# Editing a minibinder against a Crp/Fnr family regulator

The target was a Crp/Fnr family transcriptional regulator from Gammaproteobacteria, possibly a single domain of it. Its site was a helical surface on which aromatic, leucine and methionine side chains lay among charged residues.

Target sequence: MFVPTPLNLPKPQRRLLRLYSGLDDGRKSTLLAFAEFLAQQQEEDAAMPGVSEPEQAQPPGDIPRPEEETVVAAMRRLTETYPMIERDALLDRATSLMMAHMLQGQPAVEVIDELEALFSQHYQVYLQKFSA

Starting design, an 84-residue minibinder: SDSVKEAFKEVIEEIIKFLHRPEVKKYFGKSVEDMAEILMELEEAINEGDPKLAYWLIKILFKKIHQIFPLGKEKKEKEKEKSR

Structure prediction before any mutation:
């Protein structure tokens, strides 16, 4: 069934409707589930602004580093250790570190050490919000 | 939550299929297999119920893929010409 595009919708919304209409049922379901996920994340962010501005800095989680760990496992551990840090702020550097491991063969231990330093640096920036 | 896990798995499977296309393998070479293995580890992490981590890791992978292979328009044109 061809859904006509309303004249009063912005171009991105018209494009989204056109793309959705052309997907098979499986891909339509996947797109809708992802859209619901994004909407849920936005609502959680909005519901937490008053809660996420505590009088005191949140401490890092107490999650010990294993003796052997993959880079992906370390990224999971570090994001759990530092839930107060916005992950998109780390995106460029984390991408470079993951690629150094995957494409250039840098040992996982060295990449994980650099990832820990990265998260620790951003945690120190987070702490500065509470020293003013 | 379970439907979000399935959606992430479908996206990962589509990325793996994309990486195995001949024109993509030509571009990335042996790195395709290493990237596919990382994507499989990511899928296992999703099964443990952290879709925020999965989304962030997918952004990392897409950033690199797009940097090397920024071919949305060119990719679509080639797929139309080679349609199977």
């Amino acid at each position: 069934m061809f859904v006509p595009t309303p004249l009063n919708l912005p171009k991105p919304q018209r494009r989204l409707l056109r793309l959705y209409s052309g997907l098979d049922d499986g891909r339509k379901s996947t797109l809708l589930a992802f859209a619901e996920f994004l909407a849920q994340q936005q609502e959680e962010d909005a519901a937490m602004p008053g809660v996420s501005e505590p009088e005191q800095a949140q401490p890092p989680g107490d999650i010990p580093r294993p003796e052997e760990e993959t880079v992906v496992a370390a990224m999971r551990r570090l994001t759990e250790t530092y839930p107060m840090i916005e992950r998109d702020a780390l995106l460029d550097r984390a991408t470079s570190l993951m690629m150094a491991h995957m494409l250039q063969g840098q040992p996982a231990v060295e990449v994980i050490d650099e990832l820990e330093a990265l998260f620790s640096q951003h945690y120190q920036v987070y702490l500065q919000k509470f020293s003013a | 939550s379970d439907s979000v896990k399935e959606a992430f798995k479908e996206v990962i499977e589509e990325i793996i299929k994309f990486l195995h296309r001949p024109e993509v393998k030509k571009y990335f070479g042996k790195s395709v297999e290493d990237m596919a293995e990382i994507l499989m580890e990511l899928e296992e992490a999703i099964n443990e119920g952290d879709p925020k981590l999965a989304y962030w890791l997918i952004k990392i992978l897409f950033k690199k893929i797009h940097q090397i292979f920024p071919l949305g328009k060119e990719k679509k044109e080639k797929e139309k010409e080679k349609s199977r």

Binder helix 1 faced target R27, T30, F34 and F37, while helices 3 and 4 covered target residues between T70 and L103, with helix 4 also reaching F34 and F37. All structures and effects on binding described here were computed rather than measured. Every edit refers to the binder and was made on the best design so far.

## 1. A7L + Y55F + K63A + K64Y

A7L + Y55F + K63A + K64Y scored below the starting design. No reliable pose emerged, leaving the new contacts unknown. Binder A7 had rested on target T30, Y55 on F34, F37 and L38, and K64 on M99 and L103. K63A removed the charge that paired with target D92, one possible cost among four changes.

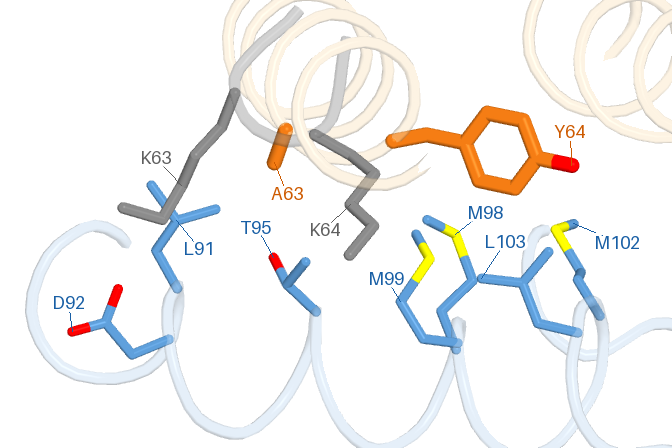
K64Y and K63A near target D92, T95, M99 and L103, with old side chains gray, new ones orange and target residues blue. Throughout, dashed lines are the polar contacts of just the one model drawn; a bond that most other predictions lack is treated as absent in the text.

## 2. Y55L + L57E + K63E

With Y55L + L57E + K63E, the design scored far below the start. It could not be placed confidently on the target. L57E put a carboxylate where leucine had met target M75, and K63E turned the salt-bridge partner of target D92 into a like charge. Either could have been costly, so little could be concluded about Y55L.

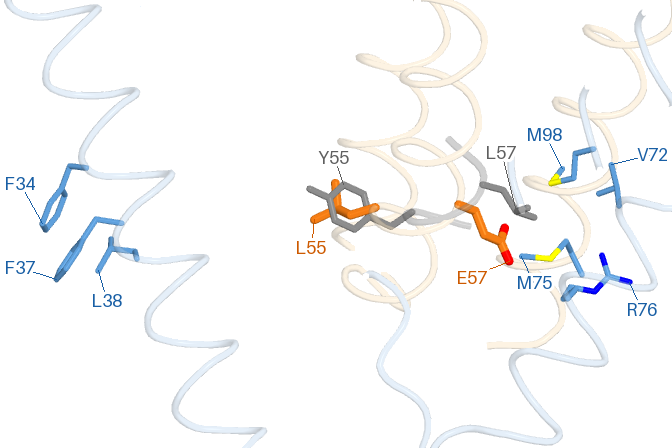
Y55L and L57E with target F34, F37, L38 and M75.

## 3. V4A + F8W + E14K + Y55E

V4A + F8W + E14K + Y55E also scored far below the start. The binding geometry was uncertain. Binder V4, F8 and Y55 had all touched target F37, and this patch now received a smaller, a bulkier and a charged side chain at once. E14K additionally reversed the charge facing target R27.

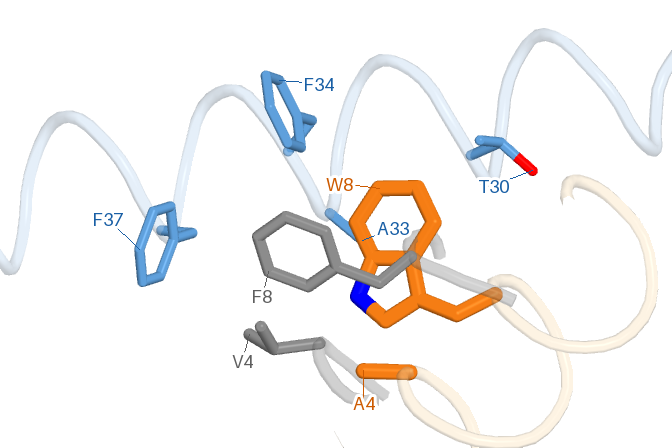
F8W and V4A, laid onto the earlier pose, with target F34 and F37.

## 4. E14D + E48Q + L53V

The combination E14D + E48Q + L53V scored below the start. Again the pose was unresolved. Binder E14 and E48 had formed salt bridges with target R27 and R76, and L53 had lain against R76. Shortening two side chains and neutralizing the third may have loosened the hold on these arginines.

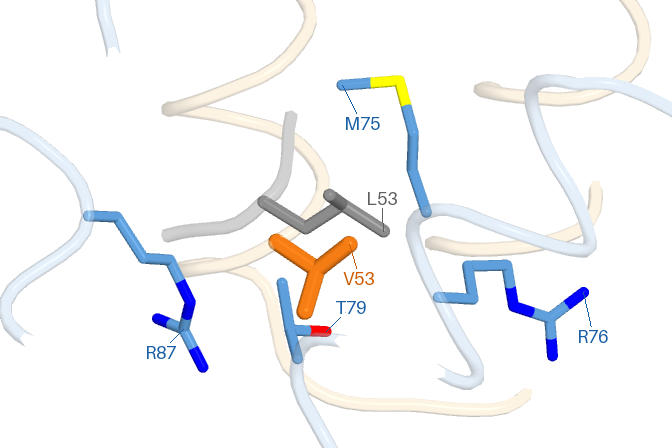
L53V with target M75, R76, T79 and R87.

## 5. V4T + S31A + A45F + P51V

V4T + S31A + A45F + P51V scored far above the start and became the best design so far. Binder A45 had only grazed target R76, whereas F45 packed against both V72 and R76. An aromatic ring can cover a valine and the flat face of an arginine, making this a plausible source of the gain, although it was not tested alone.

Binder T4 and V51 kept the contacts with target F37, and A31 lightly touched M102 and L103. Elsewhere, binder D50 gained a salt bridge with target R76, while K63 stopped packing on T95.

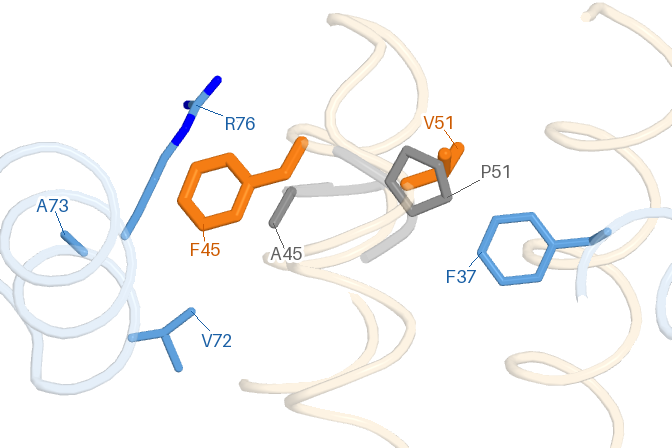
A45F and P51V with target F37, V72 and R76.

## 6. E10A + A31E + E41I + L53I

E10A + A31E + E41I + L53I scored far below the best design so far. The model offered no dependable pose. E41I removed the group that hydrogen-bonded to target T70, and A31E introduced a charge near nonpolar M102 and L103. L53I changed the branching beside target R76, while binder E10 had only brushed T30. Their effects could not be separated.

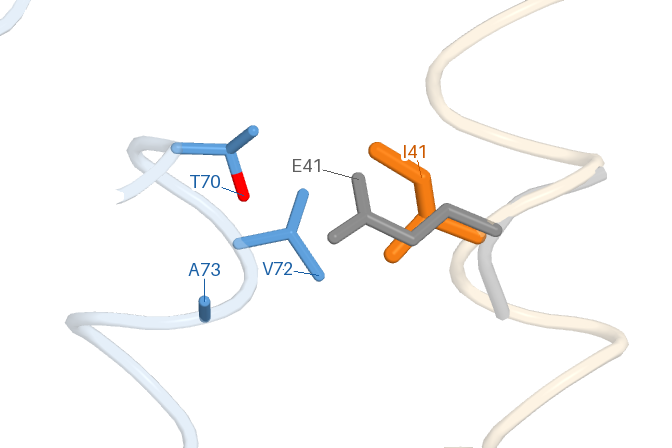
E41I, laid onto the earlier pose, with target T70, V72 and A73.

## 7. I38L + E41V + W56F + K64L

The design carrying I38L + E41V + W56F + K64L scored far below design 5. The binder shifted on the target. Binder W56 had donated a hydrogen bond to the backbone of target R87, which phenylalanine cannot do, and F56 also traded A94 for L91. Binder L38 lost target M102, V41 lost T70, and F45 left V72. Binder L64 added target M98 and M102, and E37 took over the bond to T70, but these gains evidently did not compensate.

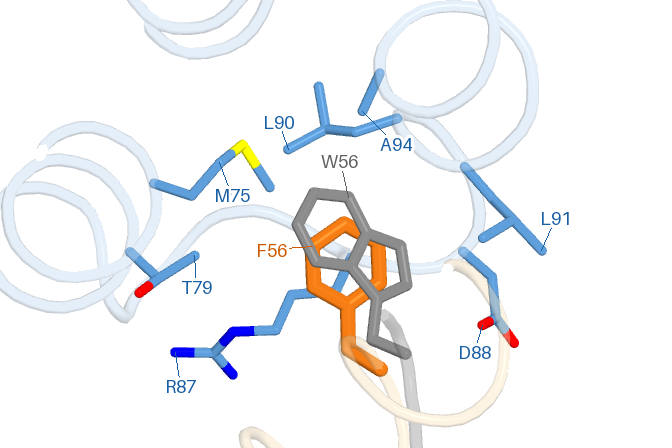
W56F with target M75, T79, R87, L91 and A94.

## 8. D50N + I60A + K78F

D50N + I60A + K78F scored below design 5. Binder I60 had spanned target L91, T95 and M98, whereas alanine reached only T95. D50N relieved a like-charge approach to target E80 but gave up the salt bridge with R76. Binder K52 also lost its polar contacts, and position 78 had no lasting contact in either form. Reduced packing and charge pairing probably contributed.

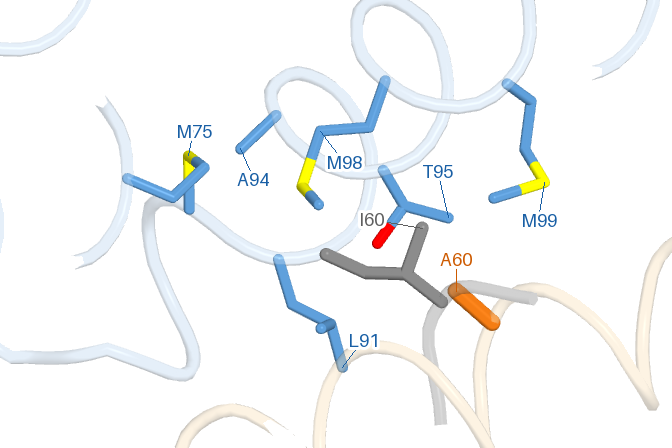
I60A with target L91, T95 and M98.

## 9. V11I + I38A + D50L

With V11I + I38A + D50L, the design scored far below design 5. Its placement was unreliable. Binder I38 had bridged target V72 and M102, a gap that alanine was probably too small to fill. D50L removed a charged partner of target R76, and V11I added bulk against F34.

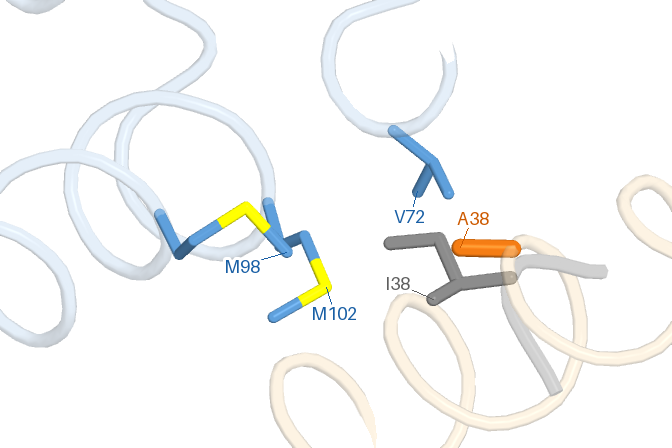
I38A, laid onto the earlier pose, with target V72, M98 and M102.

## 10. K64L

K64L alone scored above design 5 and was carried forward. Lysine had packed on target M99, and leucine contacted both M98 and M99. An uncharged, branched side chain presumably suited these methionines better. Binder I60 gained target A94, and I68 replaced F28 against L103. The result suggested that the drop in design 7 arose from its other edits.

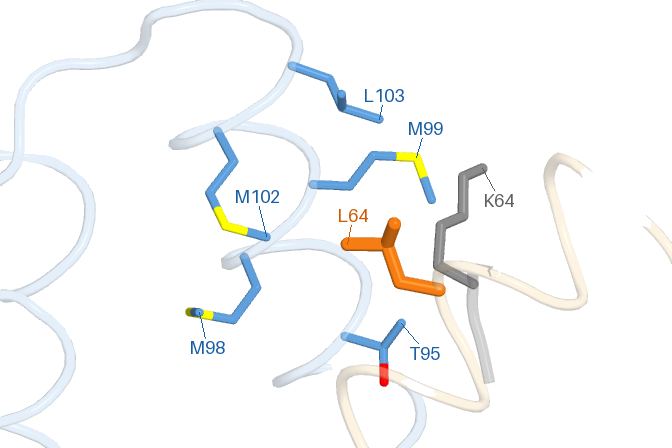
K64L with target M98, M99, M102 and L103.

## 11. E48N + Y55L + L57M

E48N + Y55L + L57M scored above design 10, becoming the best design so far. Binder M57 reached target V72 as well as M75, plausibly because methionine is longer and more flexible than leucine. Binder K59 gained target L91, and I60 gained M75.

There were losses too: binder L55 kept target F37 and L38 but not F34, N48 gave up the R76 salt bridge, and E41 lost its hydrogen bond to T70. Those contacts were dispensable in this setting, though no single edit could be credited with the gain.

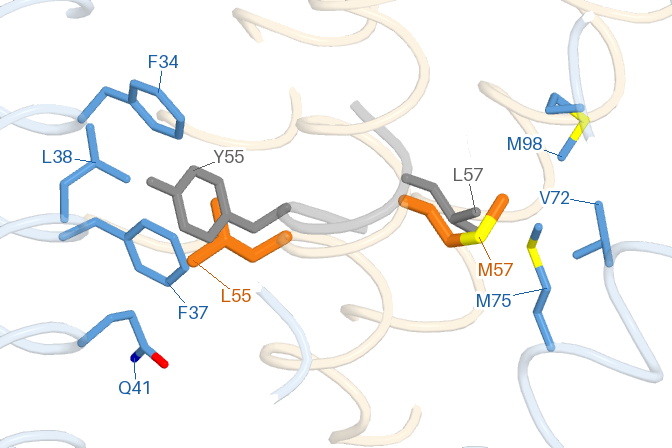
Y55L and L57M with target F37, L38, V72 and M75.

## 12. S1Y + E14I + L53V + L55A

S1Y + E14I + L53V + L55A scored far below design 11. Binder A55 no longer reached target F37 or L38 and only skimmed Q41. I14 exchanged the salt bridge with target R27 for packing on T30. Since V53 still met target R76 and position 1 had contributed little, the losses at 55 and 14 were the likelier causes.

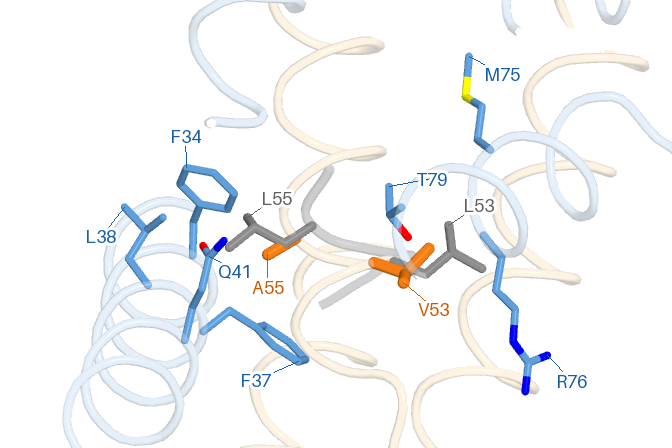
L55A and L53V with target F37, L38, Q41 and R76.

## 13. E6R + L53N + W56F

The set E6R + L53N + W56F scored far below design 11. Binder F56 gained target L90 but lost A94, F119 and the bond to the R87 backbone. N53 left target R76 to touch T79 and hydrogen-bond to R87, while position 6 stayed off the interface. Binder F45 also lost target V72, and M57 lost M75, suggesting that the new polar bond did not repay the disturbed packing.

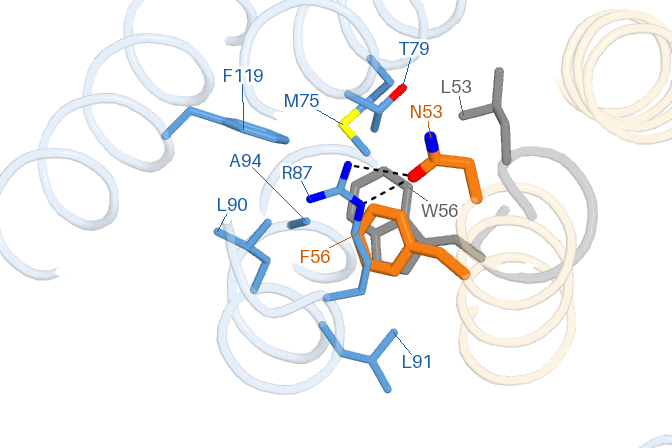
W56F and L53N with target T79, R87, L90, A94 and F119.

## 14. Y27Q

On its own, Y27Q scored below design 11. Neither side chain at this helix 2 position made a persistent contact with the target, so the interface did not explain the result. Tyrosine may have supported the binder's own fold.

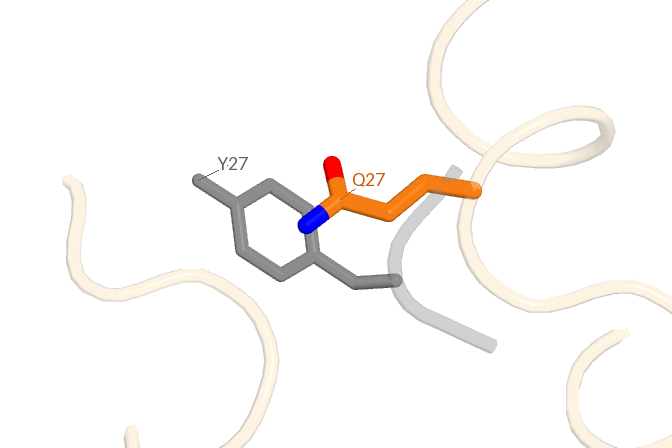
Y27Q, with the old binder laid onto the new pose and no target residue near enough to draw.

## 15. S1G + L53M + L55F + K76M

S1G + L53M + L55F + K76M scored below design 11. Binder F55 regained target F34, M53 added M75 while keeping R76, and L64 gained L103. K76M removed a positive charge near target R18, and G1 lost only a faint touch on Q40. These mostly favorable-looking changes did not account for the decline.

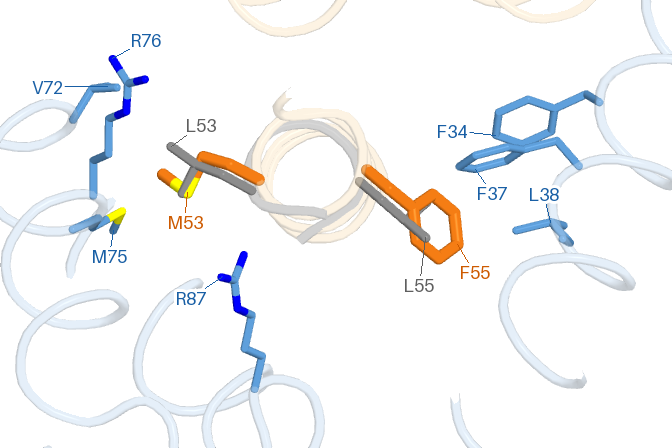
L53M and L55F with target F34, F37, L38, M75 and R76.

## 16. K52R + L53N + W56F

K52R + L53N + W56F scored below design 11. Binder R52 hydrogen-bonded to the backbone of target P83 and I85 and packed on R87, at the price of nearby like charges. N53 again left target R76 for R87, and F56 again lost A94, F119 and the backbone bond.

All three W56F designs pulled binder F45 off target V72 and brought E37 onto T70. This recurrence suggested that tryptophan helped set the pose, although W56F was never isolated.

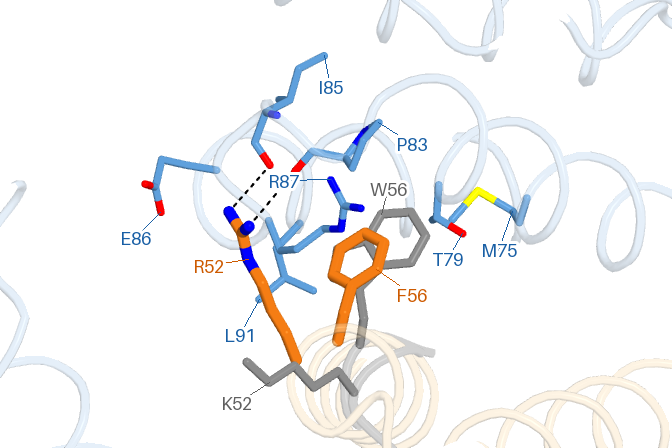
W56F and K52R with target M75, T79, P83, I85 and R87.

## The final design and what the target favored

Design 11 was the best overall and scored far above the start, with a confidently predicted interface. It carried V4T + S31A + A45F + E48N + P51V + Y55L + L57M + K64L.

Final sequence: SDSTKEAFKEVIEEIIKFLHRPEVKKYFGKAVEDMAEILMELEEFINNGDVKLALWMIKILFKLIHQIFPLGKEKKEKEKEKSR

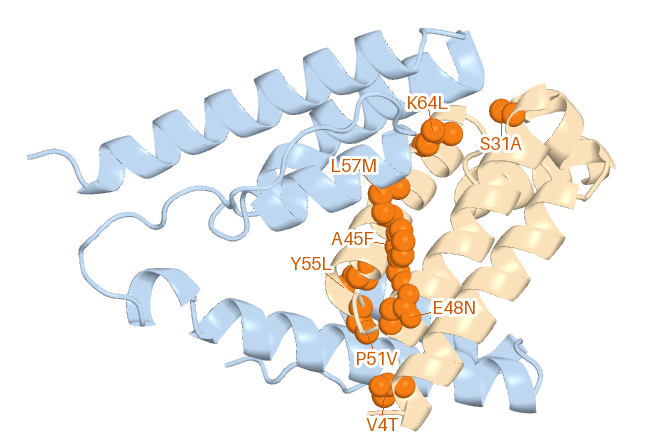
The final complex, with the target pale blue, the binder pale orange and side chains that differ from the start as orange spheres.

The predictions favored a largely nonpolar face on binder helix 4. W56 lay among target M75, T79, L91, A94 and F119 and bonded to the R87 backbone. Around it, M57 covered target V72 and M75, I60 covered T95 and M98, and L64 met M98 and M99. Leucine at 64 was the only improvement shown in isolation.

On binder helix 3, the predictions favored I38 between target V72 and M102 and an aromatic ring at 45 against V72 and R76, with L53 of helix 4 also flanking R76. The target's F34, F37 and L38 patch was served by binder F8, V11, V51 and L55. Complementary charges completed the interface: binder E14 with target R27, D50 with R76, K59 with D88, and K63 with D92.

Mostly on the evidence of combined edits, the predictions argued against alanine at binder positions 38, 55 and 60, acidic residues facing nonpolar patches, removing or reversing the charges at 14, 50 and 63, and replacing L53 or W56. They also favored keeping Y27, although it made no steady contact with the target.